Nanobody design against a cyanobacterial acyltransferase

Target, an acyltransferase from Cyanobacteriota: MRYQISCPGLPLAVYREVAAHLRQVTGVKADLLPQTSQQFDYNQSQVGGLWIEYGETADKVERERVKQILSYYQNRYGAWEEDTSDGEPQLT

Starting nanobody (both chains are numbered sequentially, not by an antibody scheme): QVQLQESGGGLVQAGGSLRLSCAASGSIDLGYITTWYRQAPGKQREWVATMRSLGTIYYASSVEGRFTLSRDNAKNTVYLQMNSLKPEDTAVYYCNLRLLGEDYWGQGTQVTVSS

In silico complex, binder last:
Amino acid sequence: MRYQISCPGLPLAVYREVAAHLRQVTGVKADLLPQTSQQFDYNQSQVGGLWIEYGETADKVERERVKQILSYYQNRYGAWEEDTSDGEPQLT
Amino acid sequence: QVQLQESGGGLVQAGGSLRLSCAASGSIDLGYITTWYRQAPGKQREWVATMRSLGTIYYASSVEGRFTLSRDNAKNTVYLQMNSLKPEDTAVYYCNLRLLGEDYWGQGTQVTVSS
């Protein structure tokens, strides 16, 4: 399961820094959400984000560490917004 | 660990109003997605409204224009103002908070709208 998050206006360099910190947590995978080459408009530069995936060795302690990392960047740069397909409210 | 308590339900006549509260306590460092659901006996749970962590709000078409979500950050509480209530709104209303695959649910609050 991959969880997708974004922070409006967050620079690409900061996204890379966040992803690097998240990857240091045992059992955690993370990377930037890619942009296609056909989306080189203003909105594409602001649609960036990252995904987080918990492996079997990432239990409660590791998940808490992930939240601490995200909270640190939230305090510096602004709030995170999670995009989740299985929680989408407009589904029938 | 986050704990939720819904309140504000009750019995009301059709055309009346109620305000439901979803009060959260515990460690709330990151923004949560807050969602109200409702479930009448013998029916599937129905989505009512969602507030995303940055404040964008979505309503089910059956309640849009009658129900209003709002948030009081000082009290860590999300409100569902329900106006122009109909008998069809009768259900147990549940508040959900979601963050990174973690869901927190309250026990629900009963809303009964009599004709």

All structures and effects on binding described here are computed predictions, not laboratory measurements.

1. The first mutant is L99F/L100W, in CDR3. L99 grazes target K67 and E82, while L100 packs on target Y3 and hydrogen-bonds to E82 through its own backbone. The pair is predicted to be damaging. F99 rests on K67 and W100 spreads across target Y3, I5, K67 and W80 to E82, but binder D29 loses its bond to target Q74 and binder L54 leaves target P8. The larger rings may gain local contact by displacing the other loops.

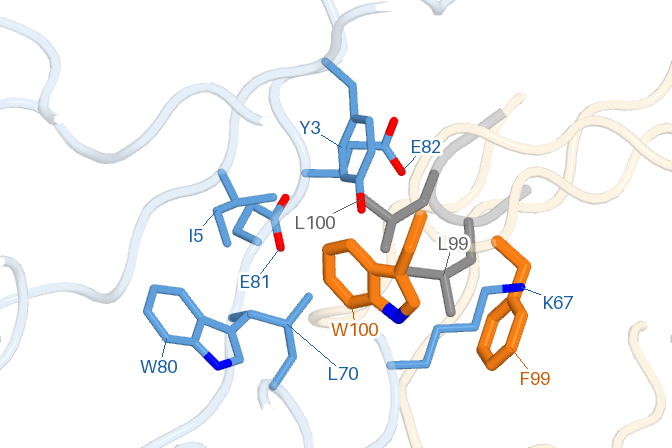
L99F/L100W near target Y3, I5, K67 and W80, with old side chains in gray, new ones in orange and target residues in blue. Here and below, any dashes link polar atoms that lie close in one sampled model; a bond that most other predictions lack is treated as absent in the text.

2. L30Y/L99A changes a CDR1 leucine lying against target helix residues K67, L70, S71 and Q74, along with the lightly engaged L99. The prediction is severely damaging, with no reliable binding mode. Tyrosine may fit the helix poorly, though the two effects cannot be separated.

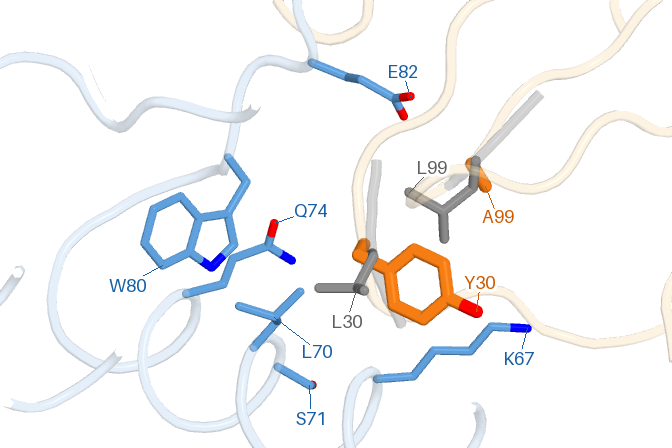
L30Y/L99A near target K67, L70, S71 and Q74.

3. G101T adds a side chain to a CDR3 glycine that only brushes target Y3 and E82. This alone is predicted to be highly damaging, and the nanobody cannot be placed with confidence. Such faint contacts explain little; the loop may need a backbone shape that suits glycine better than β-branched threonine.

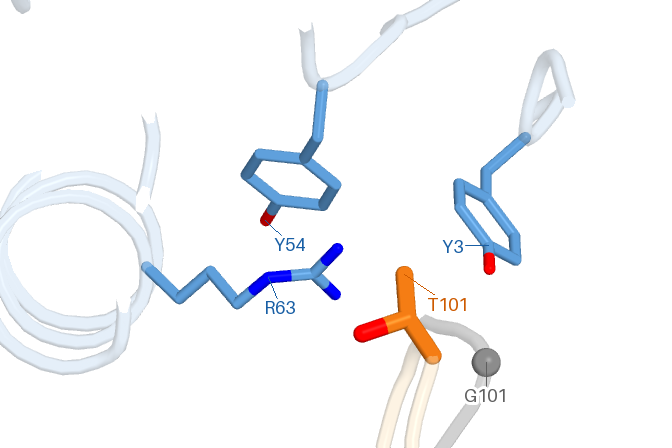
G101T near target Y3, Y54 and R63.

4. L30P/L99A again replaces the leucine on the target helix and the one beside target K67 and E82. It is predicted to be very damaging. No dependable complex emerges. Proline offers less nonpolar reach and constrains the backbone, but L99A may also contribute.

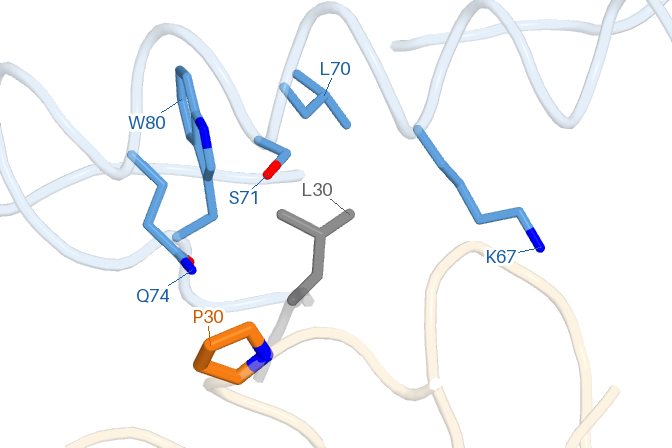
L30P, laid onto the parent's pose, near target K67, L70, S71 and Q74.

5. In I33T/R52M, the CDR1 isoleucine grazes target E82 and T84, and the CDR2 arginine forms a salt bridge with target E81 and a hydrogen bond to the E82 backbone. The mutant is predicted to be damaging. T33 still skims T84 and M52 still packs on E81, but both polar links vanish. Losing a positive charge beside this acidic loop is the likeliest cause.

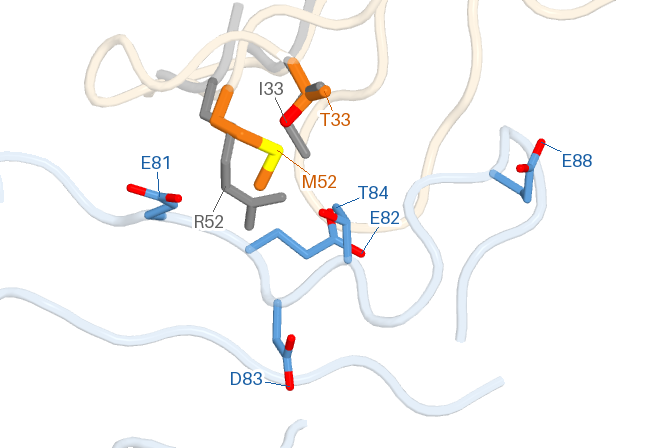
I33T/R52M near target E81, E82 and T84.

6. Y58N replaces a CDR2 tyrosine that has no steady contact with the target. It is predicted to be tolerated, scarcely differing from the parent. Asparagine makes no lasting contact either, so the ring seems dispensable. The parent is kept.

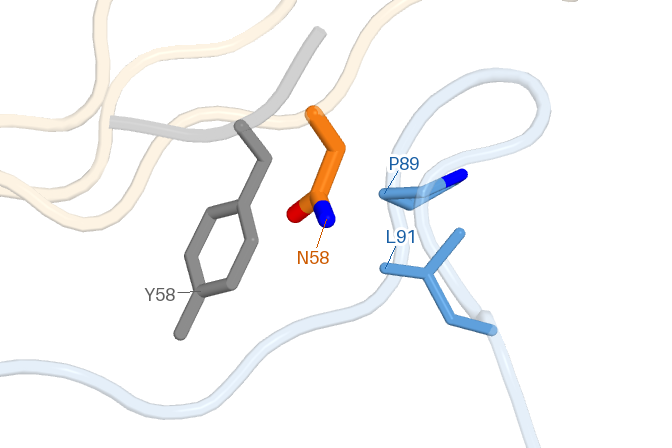
Y58N with target P89 and L91.

7. L30A shortens the leucine that covers target K67, L70, S71 and Q74. The replacement is predicted to be severely damaging and leaves no credible pose. Here position 30 is tested alone, and the result suggests that leucine's nonpolar packing on the helix anchors the nanobody.

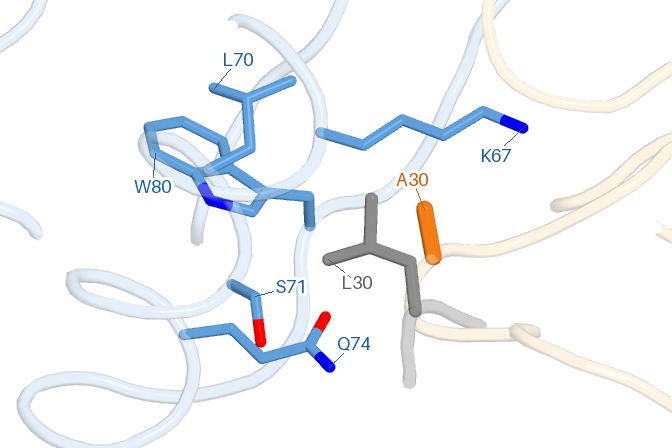
L30A near target K67, L70, S71 and Q74.

8. R98H/G101W alters CDR3, where R98 lightly touches target E82 and T84, and G101 skims target Y3 and E82. A strongly damaging effect is predicted, with the binding mode unresolved. Histidine largely gives up the positive charge near an acidic stretch, and tryptophan may distort the loop; either could be responsible.

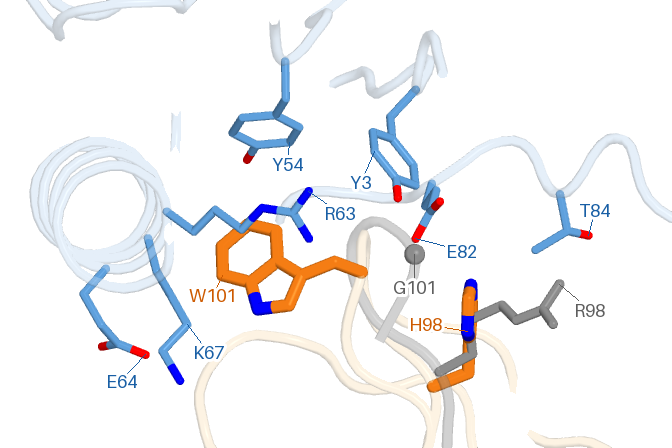
R98H/G101W near target Y3, R63, E82 and T84.

9. L99E/G101Y replaces a leucine in marginal contact with target K67 and E82, and a glycine just touching target Y3 and E82. It is predicted to be damaging, although a pose survives. E99 forms a salt bridge with K67, while Y101 packs on Y3 and E82 and bonds to the target backbone at Q4 and D83, so a large residue can fit here. CDR1 gains backbone bonds to the helix, but binder L30 loses target Q74 and binder D29 approaches the like-charged target E64. These costs may outweigh the gains.

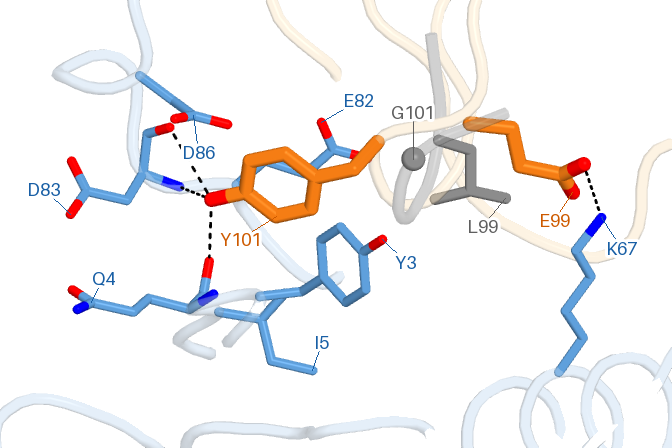
L99E/G101Y near target Y3, Q4, K67, E82 and D83.

10. R52Y/Y104F removes the arginine that pairs with target E81, plus the hydroxyl of a CDR3 tyrosine at the edge of target K67. The model predicts a highly damaging result and finds no firm placement. As with methionine, the missing charge at 52 is the natural suspect, perhaps worsened by a rigid ring, though Y104F is not excluded.

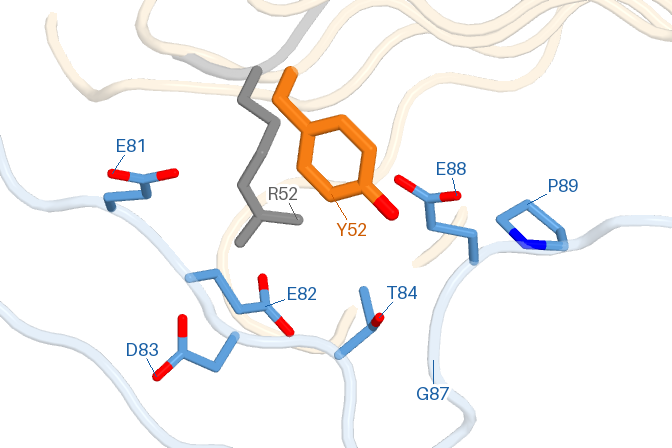
R52Y near target E81, E82, D83 and T84.

11. S53D/G101S changes a CDR2 serine that hydrogen-bonds to the target W80 backbone, and the glycine beside target Y3 and E82. Together they are predicted to be very damaging, with no trustworthy pose. Aspartate could be repelled by target E81 and E82, and serine may disturb CDR3.

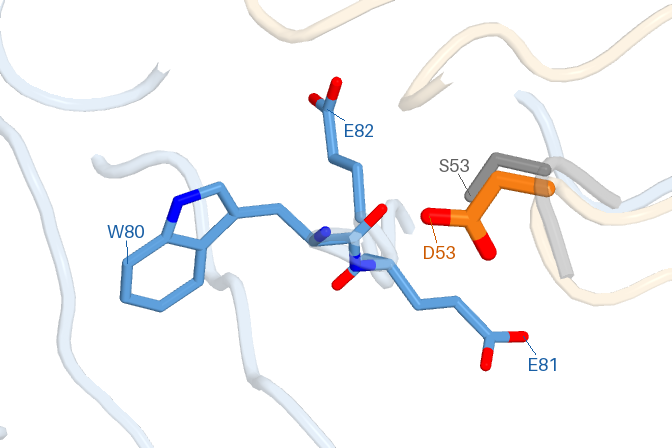
S53D, laid onto the parent's pose, near target W80, E81 and E82.

12. G31R/L99Y replaces a CDR1 glycine that grazes target Q74 and the leucine near target K67 and E82. This mutant is predicted to be advantageous and becomes the parent. R31 packs on target A79 and Y99 on K67. Binder S53 now meets target E81 and bonds to the E82 backbone, and binder L100 reaches K67, while binder L30 and E102 lose their K67 contacts. The longer side chains may seat the loops better, but their shares are unresolved here.

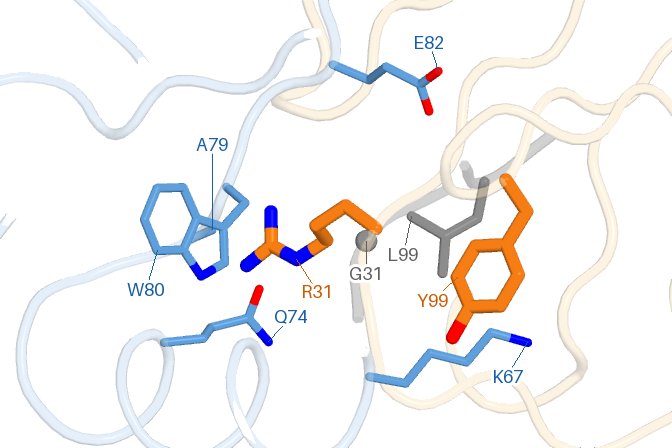
G31R/L99Y near target K67, Q74, A79 and E82.

13. S53R enlarges the serine now tucked against target E81 and bonded to the E82 backbone. It is predicted to be severely damaging. No convincing complex forms despite the complementary charge, which suggests that this spot needs a small hydrogen-bonding side chain.

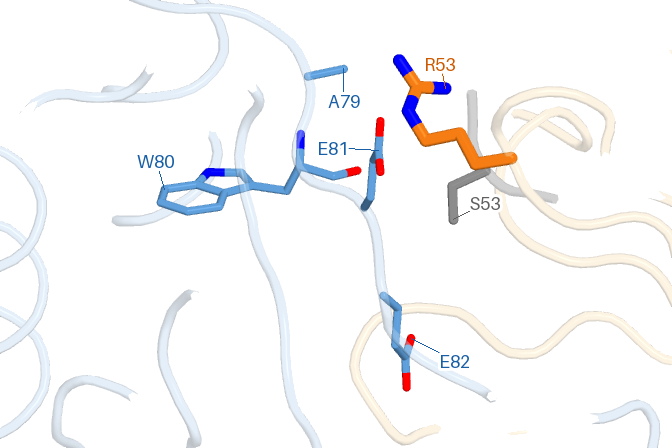
S53R near target A79, W80, E81 and E82.

14. L54K/L100S replaces a CDR2 leucine packed on target P8, A79 and E81 and a CDR3 leucine packed on target Y3, K67 and L70. The predicted effect is heavily damaging, and the pose becomes uncertain. Both replacements put polar groups on largely nonpolar patches, so either or both may be at fault.

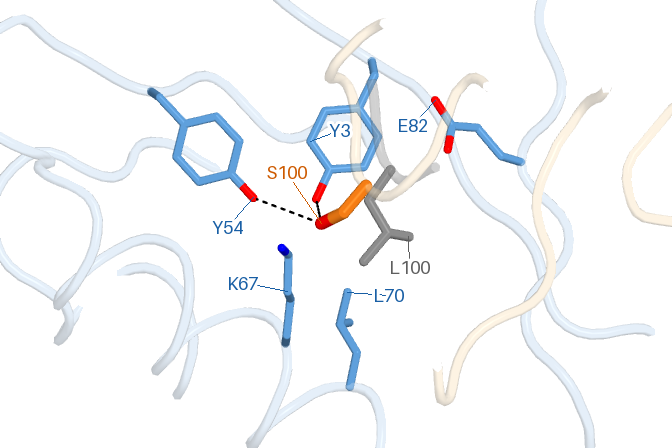
L100S near target Y3, Y54, K67 and L70.

15. L30Q/Y99Q puts glutamine where leucine rests on target L70, S71 and Q74 and where tyrosine rests on target K67. This is predicted to be very damaging, leaving no well-defined binding mode. Flexible amides probably cover the helix less well, consistent with the other replacements of L30.

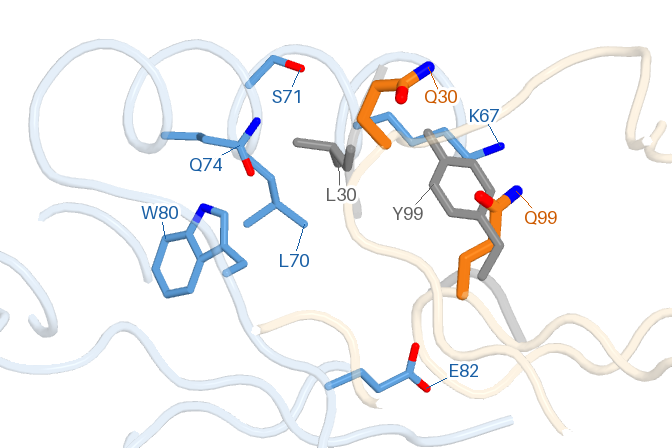
L30Q/Y99Q, laid onto the parent's pose, near target K67, L70, S71 and Q74.

16. Y58S returns to the CDR2 tyrosine without a lasting target contact. Serine is predicted to be tolerated, with essentially no change. Like asparagine, it stays clear of the target, and the parent remains G31R/L99Y.

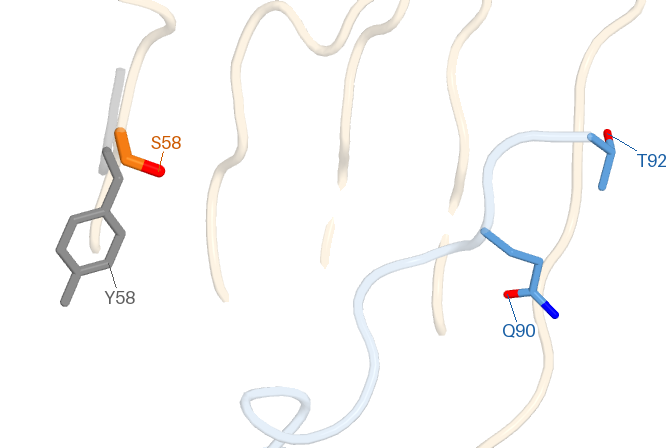
Y58S with target Q90 and T92.

17. Y59L changes the next CDR2 tyrosine, which also lacks steady contact with the target. The replacement is predicted to be advantageous and is carried forward. L59 makes no steady contact either, so the interface offers no explanation; an indirect effect on the nanobody's shape is possible.

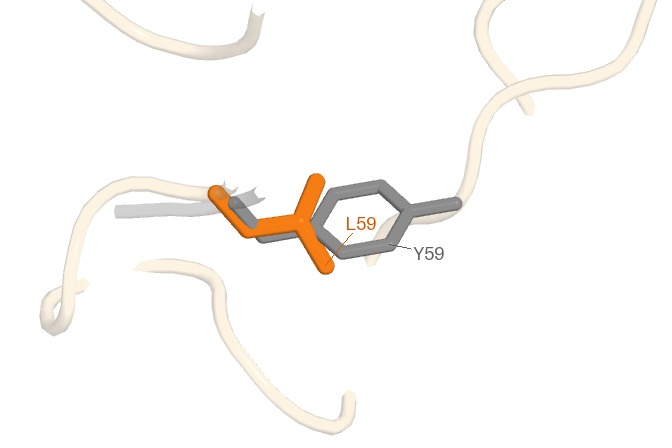
Y59L, with no target residue close enough to be drawn.

18. R31G restores glycine where, in the current parent, arginine only skims target Q74, A79 and W80. The reversion is predicted to be strongly damaging. G31 still grazes Q74 and W80, but binder S53 loses its hold on target E81 and E82, and binder Y99 leaves target K67. R31 thus matters in this background, probably by supporting neighboring contacts more than through its own.

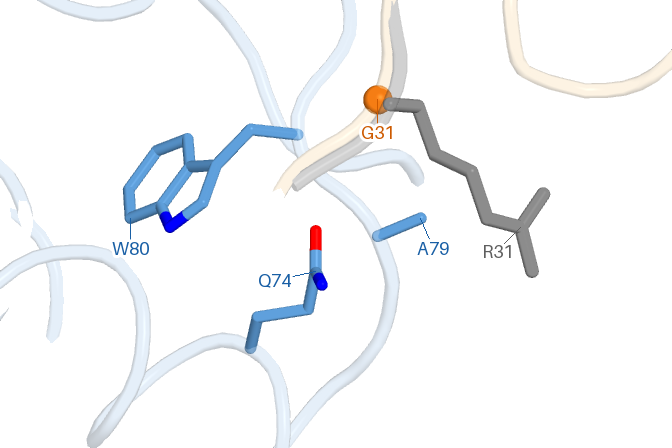
R31G near target Q74, A79 and W80.

19. L100F/D103Y replaces the leucine that packs on target Y3, K67 and L70 and bonds through its backbone to E82, along with a CDR3 aspartate lacking steady contact. The pair is predicted to be advantageous and is adopted. F100 packs on target Y3, I5, L70 and W80, with backbone bonds to Y3, Y54 and E82, and Y103 lies on target P89. Binder L30 regains K67, N96 reaches P89, and R98 bonds to the target D83 backbone. Meanwhile binder S53 loses its E82 bond, L54 leaves target A79 and E102 leaves target M1. Phenylalanine may fill the hydrophobic pocket without tryptophan's bulk, and removing an aspartate may suit the acidic target loop, but neither is tested alone.

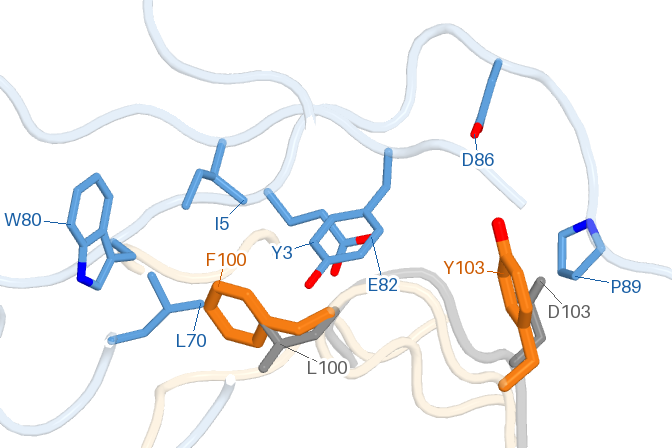
L100F/D103Y near target Y3, I5, L70, W80 and P89.

The best design overall carries G31R/Y59L/L99Y/L100F/D103Y. It is predicted to be far better than the starting nanobody and has a confidently modelled interface.

Final sequence: QVQLQESGGGLVQAGGSLRLSCAASGSIDLRYITTWYRQAPGKQREWVATMRSLGTIYLASSVEGRFTLSRDNAKNTVYLQMNSLKPEDTAVYYCNLRYFGEYYWGQGTQVTVSS

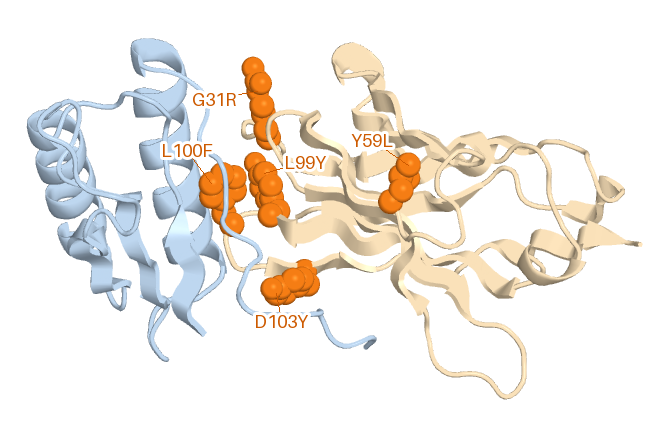
The final complex, with the target in pale blue, the binder in pale orange and side chains that differ from the start as orange spheres.

The predictions favor a binder that combines nonpolar packing with positive charge along the target's acidic loop. On the helix from K67 to Q74, they favor leucine at binder position 30, with Y99 against K67 and E102 pairing with target R63 and K67. The pocket of target Y3, I5, L70 and W80 suits a hydrophobic residue at 100, phenylalanine in the best design, and binder L54 covers target P8.

Along the acidic loop, binder R52 pairs with target E81 and binder R98 with target E82 and D86. Arginine is also favored at 31, near target A79, as are a small serine at 53 and glycine at 101. Farther along, binder R45 pairs with target E88, and the rings of binder Y37, Y103 and W105 gather around target P89. Away from the contacts, position 58 accepts small polar residues and leucine is favored at 59.

The predictions argue against shrinking L30, enlarging S53, reverting R31 or placing threonine at 101. On the weaker evidence of paired replacements, they also disfavor uncharged residues at 52 and 98, acid at 53 and polar residues at 30, 54 and 100. Extra local contacts are no guarantee of better predicted binding when they come with the loss of contacts elsewhere.